User: I have a target, a YdhG-like domain-containing protein from Campylobacterota, and a nanobody designed against it.

Target: MQFDKDMNSNQAELFLEVRDFIILQIEKQGLHVKEKFSENITSYFSEEYQSGFCYLITKDDYVHIGWFRGAKFYDKIDLLFGKGKTIRGQKVTILDEIQKEAISFYIKQTEILLIENDKIQKTKQLLKGK

Starting nanobody: QVQLVESGGGLVQAGGSLRLSCAASGFTFSSKIMWWYRQAPGKEREWVAAISRRGSKIWYADSVKGRFTISRDNAKNTVYLQMNSLKPEDTAVYYCNVKLRPGRTSVQQYWGQGTQVTVSA

Predicted starting complex, target first:
Amino acid sequence: MQFDKDMNSNQAELFLEVRDFIILQIEKQGLHVKEKFSENITSYFSEEYQSGFCYLITKDDYVHIGWFRGAKFYDKIDLLFGKGKTIRGQKVTILDEIQKEAISFYIKQTEILLIENDKIQKTKQLLKGK
Amino acid sequence: QVQLVESGGGLVQAGGSLRLSCAASGFTFSSKIMWWYRQAPGKEREWVAAISRRGSKIWYADSVKGRFTISRDNAKNTVYLQMNSLKPEDTAVYYCNVKLRPGRTSVQQYWGQGTQVTVSA
């Protein structure tokens, strides 16, 4: 599992700090976090929306956060990178106040998008006569 | 100067138990996460367990969950690894570890000399 590789990394302690902060911020939104381990990433999901916020992975000198819906964020803090259709990255070399503020903001942005998607799906089900 | 000294290893039959200790000095022990790793001959180092500075958060590798228990005593500057239901696959040199970031630019890792654990069938 990728998590074991991350715990063998020089960034293992930073990984755990970022992980704990992400879990705390999601729980502050009143949601239950599910941590999912895979061969390539470790991911953080809402049980309520059955949908993911982000994943974590260590790199040589930082922790990478992949925001699954990052392409739709209003990135007022300007920390996101990437060119994919949906996912944006955040590079964390130290969990300072700027990074904490950004993570908290991106979690709130994710929740807004999850709420909007949930409303759209419920409308689609109603129109199908379910 | 950072020093970590492991003890408590030995030879035990499968299904047996051992308790490892790591005595620490040269840093503020109560402010740091403490880690256990192991390395079998010819294999890469493998993470085993970690414990937060106050002991309130604990993490285990999947291969040891339910069998191993990490704990710490901040008054004695010591971290422990209780190993139960030992398997031959647990045979390795066990190391305690601390990660420090002097100057906030790079992580420095510190290792003990290790203690051998051998589990016979």

How does this design sit?

Expert: It lies against a largely helical stretch near the target's N terminus. All the structures and binding changes I describe are computed, not measured. Numbering runs sequentially along each chain, without an antibody scheme.

In the binder's CDR1, I33 rests on target E13, and W35 covers target M7, A12, E13 and L16. Framework Y37 and W47 hydrogen bond to target M7 and N8, respectively, and W47 also packs against F3 and M7. In CDR2, W59 meets target L16 and K57 forms a salt bridge with target D20. Q109 in CDR3 hydrogen bonds to target N10.

User: With K to H at position 57 and V to S at position 107, does the binder hold the target more tightly?

Expert: No, predicted binding is weaker. Binder K57 pairs with target D20, while V107 only grazes target N10. Histidine is shorter and mostly uncharged, so losing the salt bridge is a plausible cause. However, the variant has no reliable pose, and the two mutations cannot be separated here.

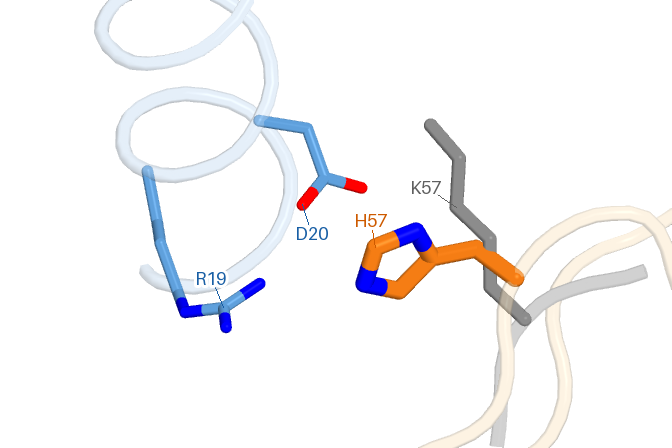
K to H at binder position 57 near target R19 and D20, with the old side chain gray, the new one orange and target residues blue. Throughout, dashed lines are the polar contacts of just the one model drawn; some don't hold up in repeat predictions, and the text doesn't count them.

User: Would you expect K to R at position 57 with K to Y at position 99 to help engagement?

Expert: No, the pair is predicted to hinder it. Arginine keeps the positive charge facing target D20 but changes its shape, and tyrosine puts a ring where binder K99 just brushes target A12 and E13. Either could fit poorly, and the modelled placement is too uncertain to say which.

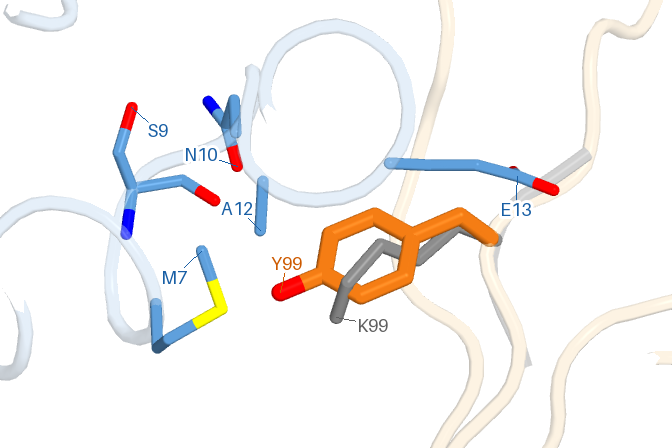
K to Y at binder position 99, laid onto the earlier design's pose, with target M7, S9, N10, A12 and E13.

User: Classify W to Q at position 35: affinity-enhancing, affinity-reducing or neutral?

Expert: Strongly affinity-reducing, by prediction. The binder's tryptophan spans target M7, A12, E13 and L16, a mostly nonpolar patch. No dependable pose emerges with glutamine, which is probably too small and polar to cover that surface.

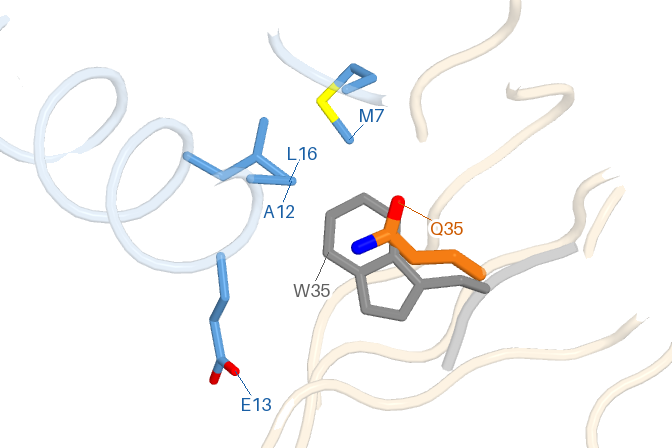
W to Q at binder position 35, with target M7, A12, E13 and L16.

User: Pick the word for I to Y at position 33 with G to T at position 103: stronger or weaker?

Expert: Much stronger in the model, so this becomes the best design so far. Binder I33 reaches only target E13, whereas Y33 packs on both E13 and E17 and hydrogen bonds to E17. Binder W35 gains a hydrogen bond to E13, though it slips off M7. Position 103 has no lasting target contact either way. Tyrosine's longer reach along the helix is the likelier explanation, but the mutations arrive together. Both carry forward.

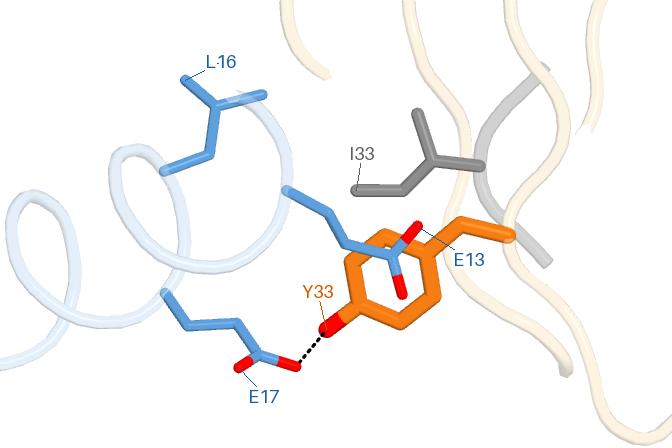
I to Y at binder position 33, with target E13, L16 and E17.

User: Does W to H at position 35 give tighter binding than the best design so far?

Expert: No, computed binding is weaker. Binder H35 still packs on and hydrogen bonds to target E13, but it no longer reaches A12 or L16. This suggests that the polar contact is not enough, and that tryptophan's broad nonpolar face matters. W35 stays.

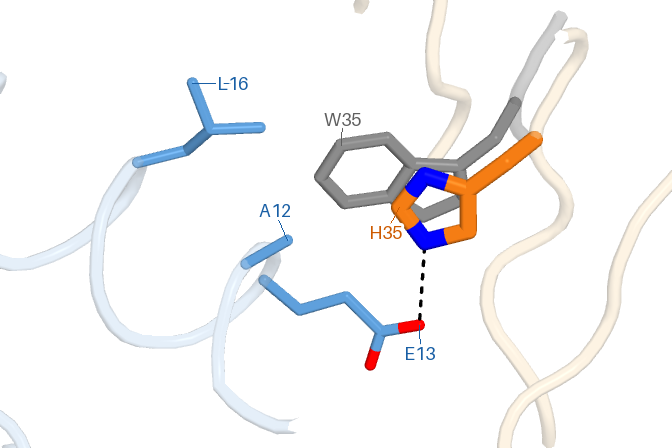
W to H at binder position 35, with target A12, E13 and L16.

User: Should K to Q at position 99 help the binder engage?

Expert: No, predicted engagement seems unaffected. Binder K99 skims target N10, A12 and E13, while glutamine hydrogen bonds to the E13 backbone. Binder K32 gains a salt bridge to E13, but Y33 and W35 lose their side-chain hydrogen bonds to the target's glutamates. The changes appear to cancel, and K99 remains.

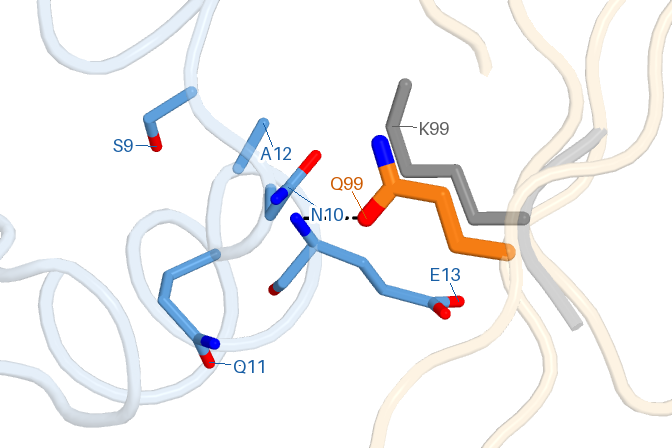
K to Q at binder position 99, with target S9, N10, Q11, A12 and E13.

User: How would you classify Q to R at position 109?

Expert: Neutral for predicted affinity. Arginine keeps the hydrogen bond to target N10, packs against that residue and reaches the N8 backbone. Meanwhile binder Y33 lets go of target E17, and W35 loses its hydrogen bond to E13. Local gains may be offset elsewhere, and the mutation is not kept.

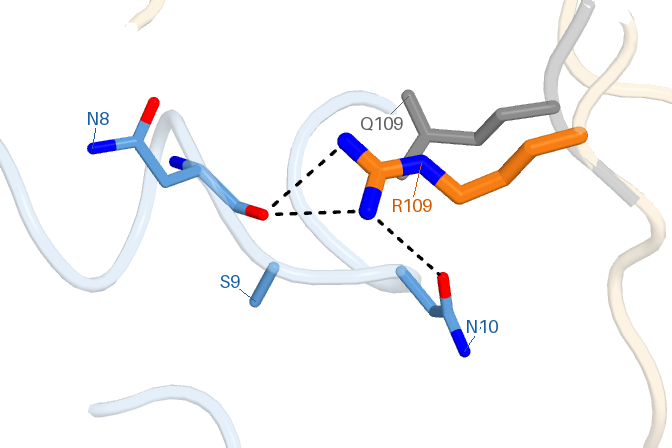
Q to R at binder position 109, with target N8, S9 and N10.

User: Y to D at position 33 with W to N at position 35: stronger or weaker?

Expert: Far weaker, according to the prediction. The binder loses rings that cover target A12, E13, L16 and E17, and aspartate brings a negative charge toward two glutamates. Lost packing and repulsion could both contribute, but there is no trustworthy pose to check.

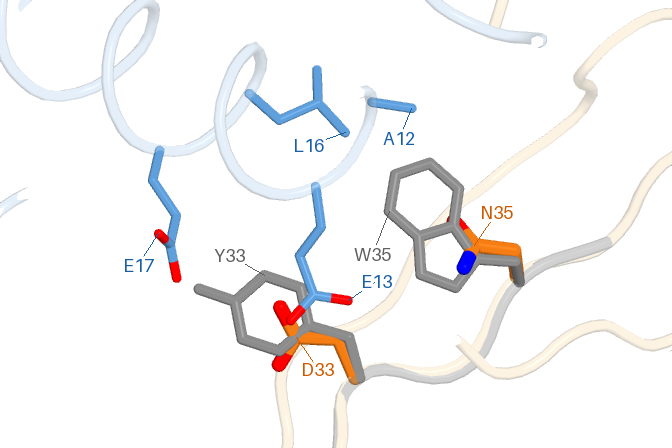
Y to D at binder position 33 and W to N at position 35, laid onto the earlier design's pose, with target A12, E13, L16 and E17.

User: Is binding tighter with A to Y at position 50 and R to S at position 104?

Expert: No, it is predicted to be much weaker. Binder A50 hardly reaches target L16, while Y50 packs on M7 and L16. Yet binder Y33 loses target E17, and W35 loses its hydrogen bond to E13. S104 also gives up arginine's faint contact with target T93. The new ring may crowd its neighbours, though the contacts do not establish that, and neither mutation is isolated.

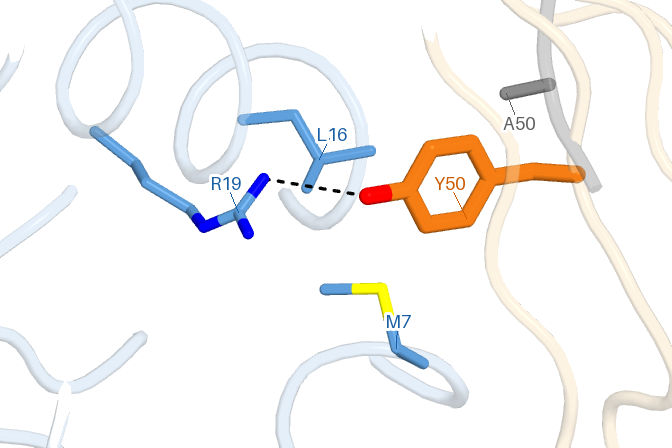
A to Y at binder position 50, with target M7, L16 and R19.

User: Would L to I at position 100 with R to G at position 104 help engagement?

Expert: Yes, the prediction says it should, and this is now the best design so far. Neither new residue holds a steady target contact. Elsewhere, binder Y33 trades target E17 for L16, W35 regains M7, and W47 hydrogen bonds to D4. An altered CDR3 shape might reseat the binder, but the contacts offer no direct explanation. Both mutations carry forward.

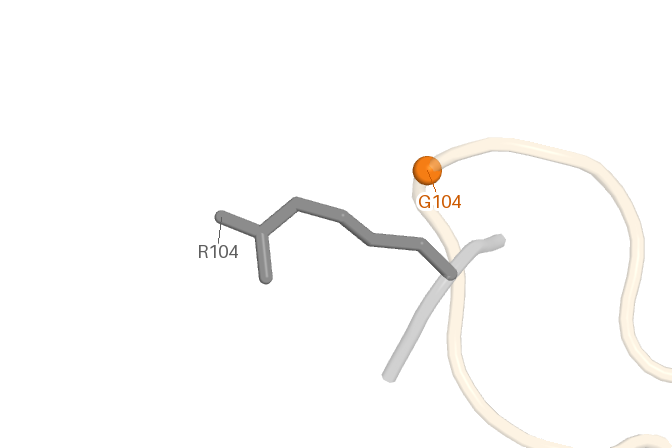
R to G at binder position 104, with no target residue close enough to draw.

User: What class does K to H at position 57 fall into on its own?

Expert: Sharply affinity-reducing in the model. Histidine still packs against target D20, but a hydrogen bond replaces the salt bridge. Binder W47 also loses contacts with target D4 and N8, and W59 comes off M7. With the mutation isolated, lysine's charge and reach look important, so K57 stays.

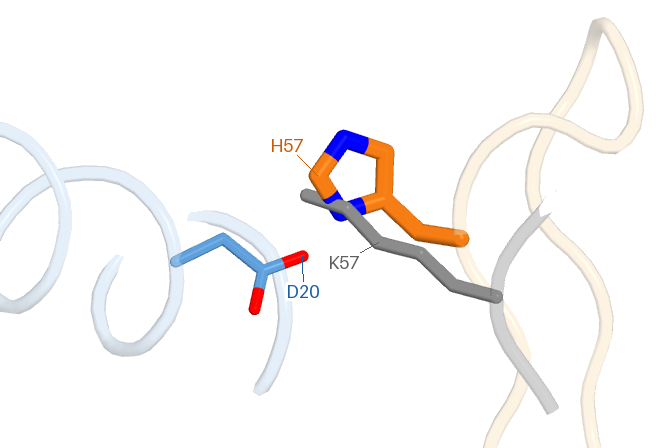
K to H at binder position 57, with target D20.

User: Stronger or weaker for K to T at position 32?

Expert: Neither; predicted binding is about equal. In this design, neither lysine nor threonine keeps contact with the target, which probably explains the indifference. Binder K99 picks up packing on target E13 without evident benefit. K32 is retained.

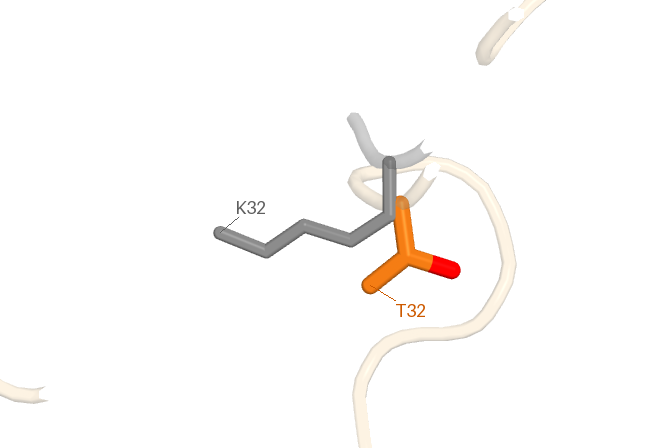
K to T at binder position 32, with no target residue close enough to draw.

User: Does R to Y at position 53 tighten binding?

Expert: No, modelled binding weakens. Binder R53 forms a salt bridge with target E17, while tyrosine finds no stable partner. Binder Y33 picks up a hydrogen bond to E17 but loses L16, and W35 loses M7. This acidic face of the helix seems to prefer the positive charge, so R53 remains.

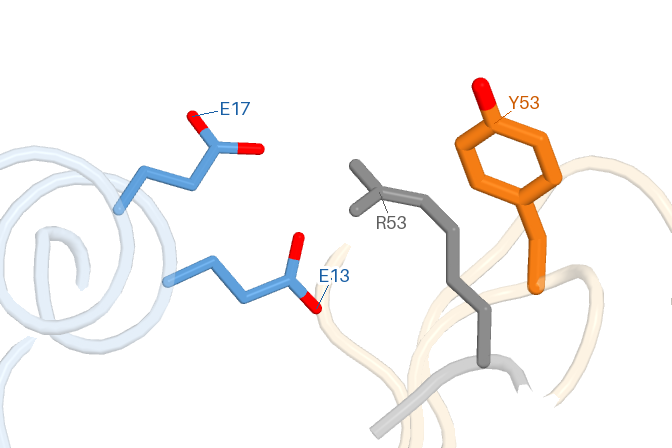
R to Y at binder position 53, with target E13 and E17.

User: Do you expect Q to P at position 109 to help?

Expert: Yes, it is predicted to help, making this the best design so far. Proline gives up glutamine's hydrogen bond to target N10 and packs against that residue instead. Binder K99 also settles on N10, and K32 and R53 gain salt bridges to target E13. Proline restricts the backbone, so it may hold CDR3 in a shape that suits these contacts. It carries forward.

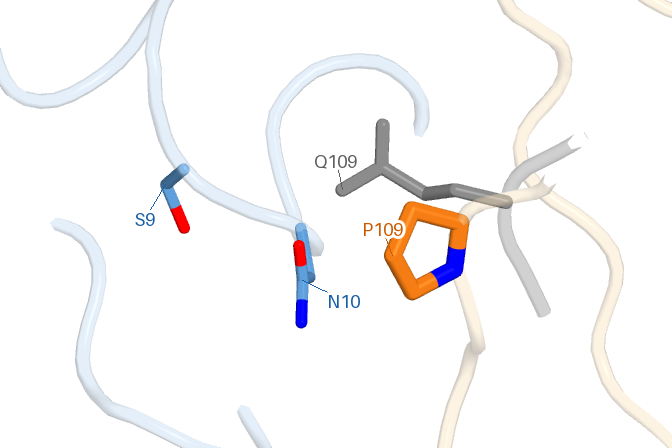
Q to P at binder position 109, with target S9 and N10.

User: How do you classify Y to N at position 33 with V to N at position 107?

Expert: Affinity-reducing, as computed. Binder Y33 packs on target E13 and L16, whereas N33 scarcely meets E13. Binder V107 rests on target Q11, while N107 hydrogen bonds to N10 and the backbones of N8 and S9. These bonds belong to a different pose and apparently do not compensate for the lost packing, though either mutation could be responsible.

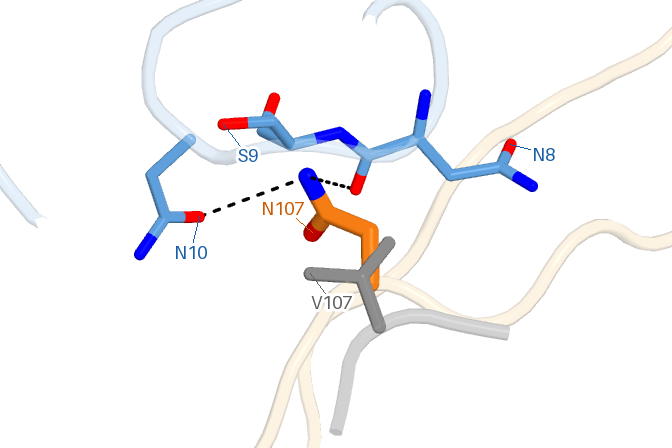
V to N at binder position 107, with the old binder laid onto the new pose beside target N8, S9 and N10.

User: Which design is best overall, and what does this target want?

Expert: The best combines I to Y at position 33, L to I at position 100, G to T at position 103, R to G at position 104 and Q to P at position 109. Its predicted binding is far stronger than the starting design's, and its interface is modelled with confidence.

Final nanobody: QVQLVESGGGLVQAGGSLRLSCAASGFTFSSKYMWWYRQAPGKEREWVAAISRRGSKIWYADSVKGRFTISRDNAKNTVYLQMNSLKPEDTAVYYCNVKIRPTGTSVQPYWGQGTQVTVSA

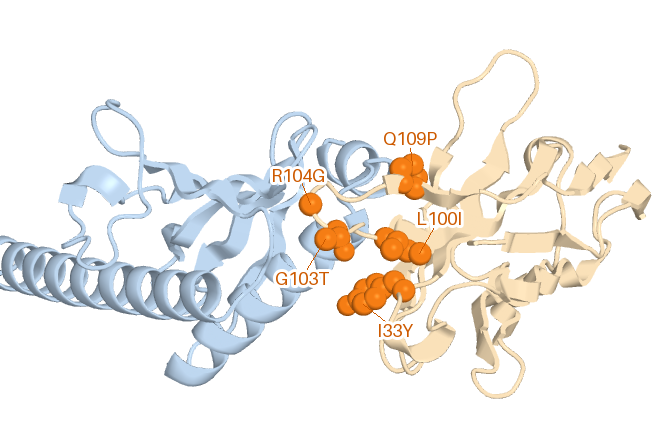
The whole final complex, with the target pale blue, the binder pale orange and side chains that differ from the start as orange spheres.

The predictions favor large aromatic side chains over target M7, A12, E13 and L16, especially binder W35, with Y33 beside it. Binder Y37, W47 and W59 extend this surface, though they are never varied. Along the target's acidic helix, positive charges are favored: binder R53 for E13 and E17, and K57 for D20. Beside target N10, proline is preferred at binder position 109, while positions 100, 103 and 104 may contribute indirectly.

The predictions argue against small polar residues at binder positions 33 and 35, removing the charge at 53 or 57 and, less certainly, adding bulk at 50. They also caution against counting on an extra hydrogen bond, which can come at the expense of contacts elsewhere.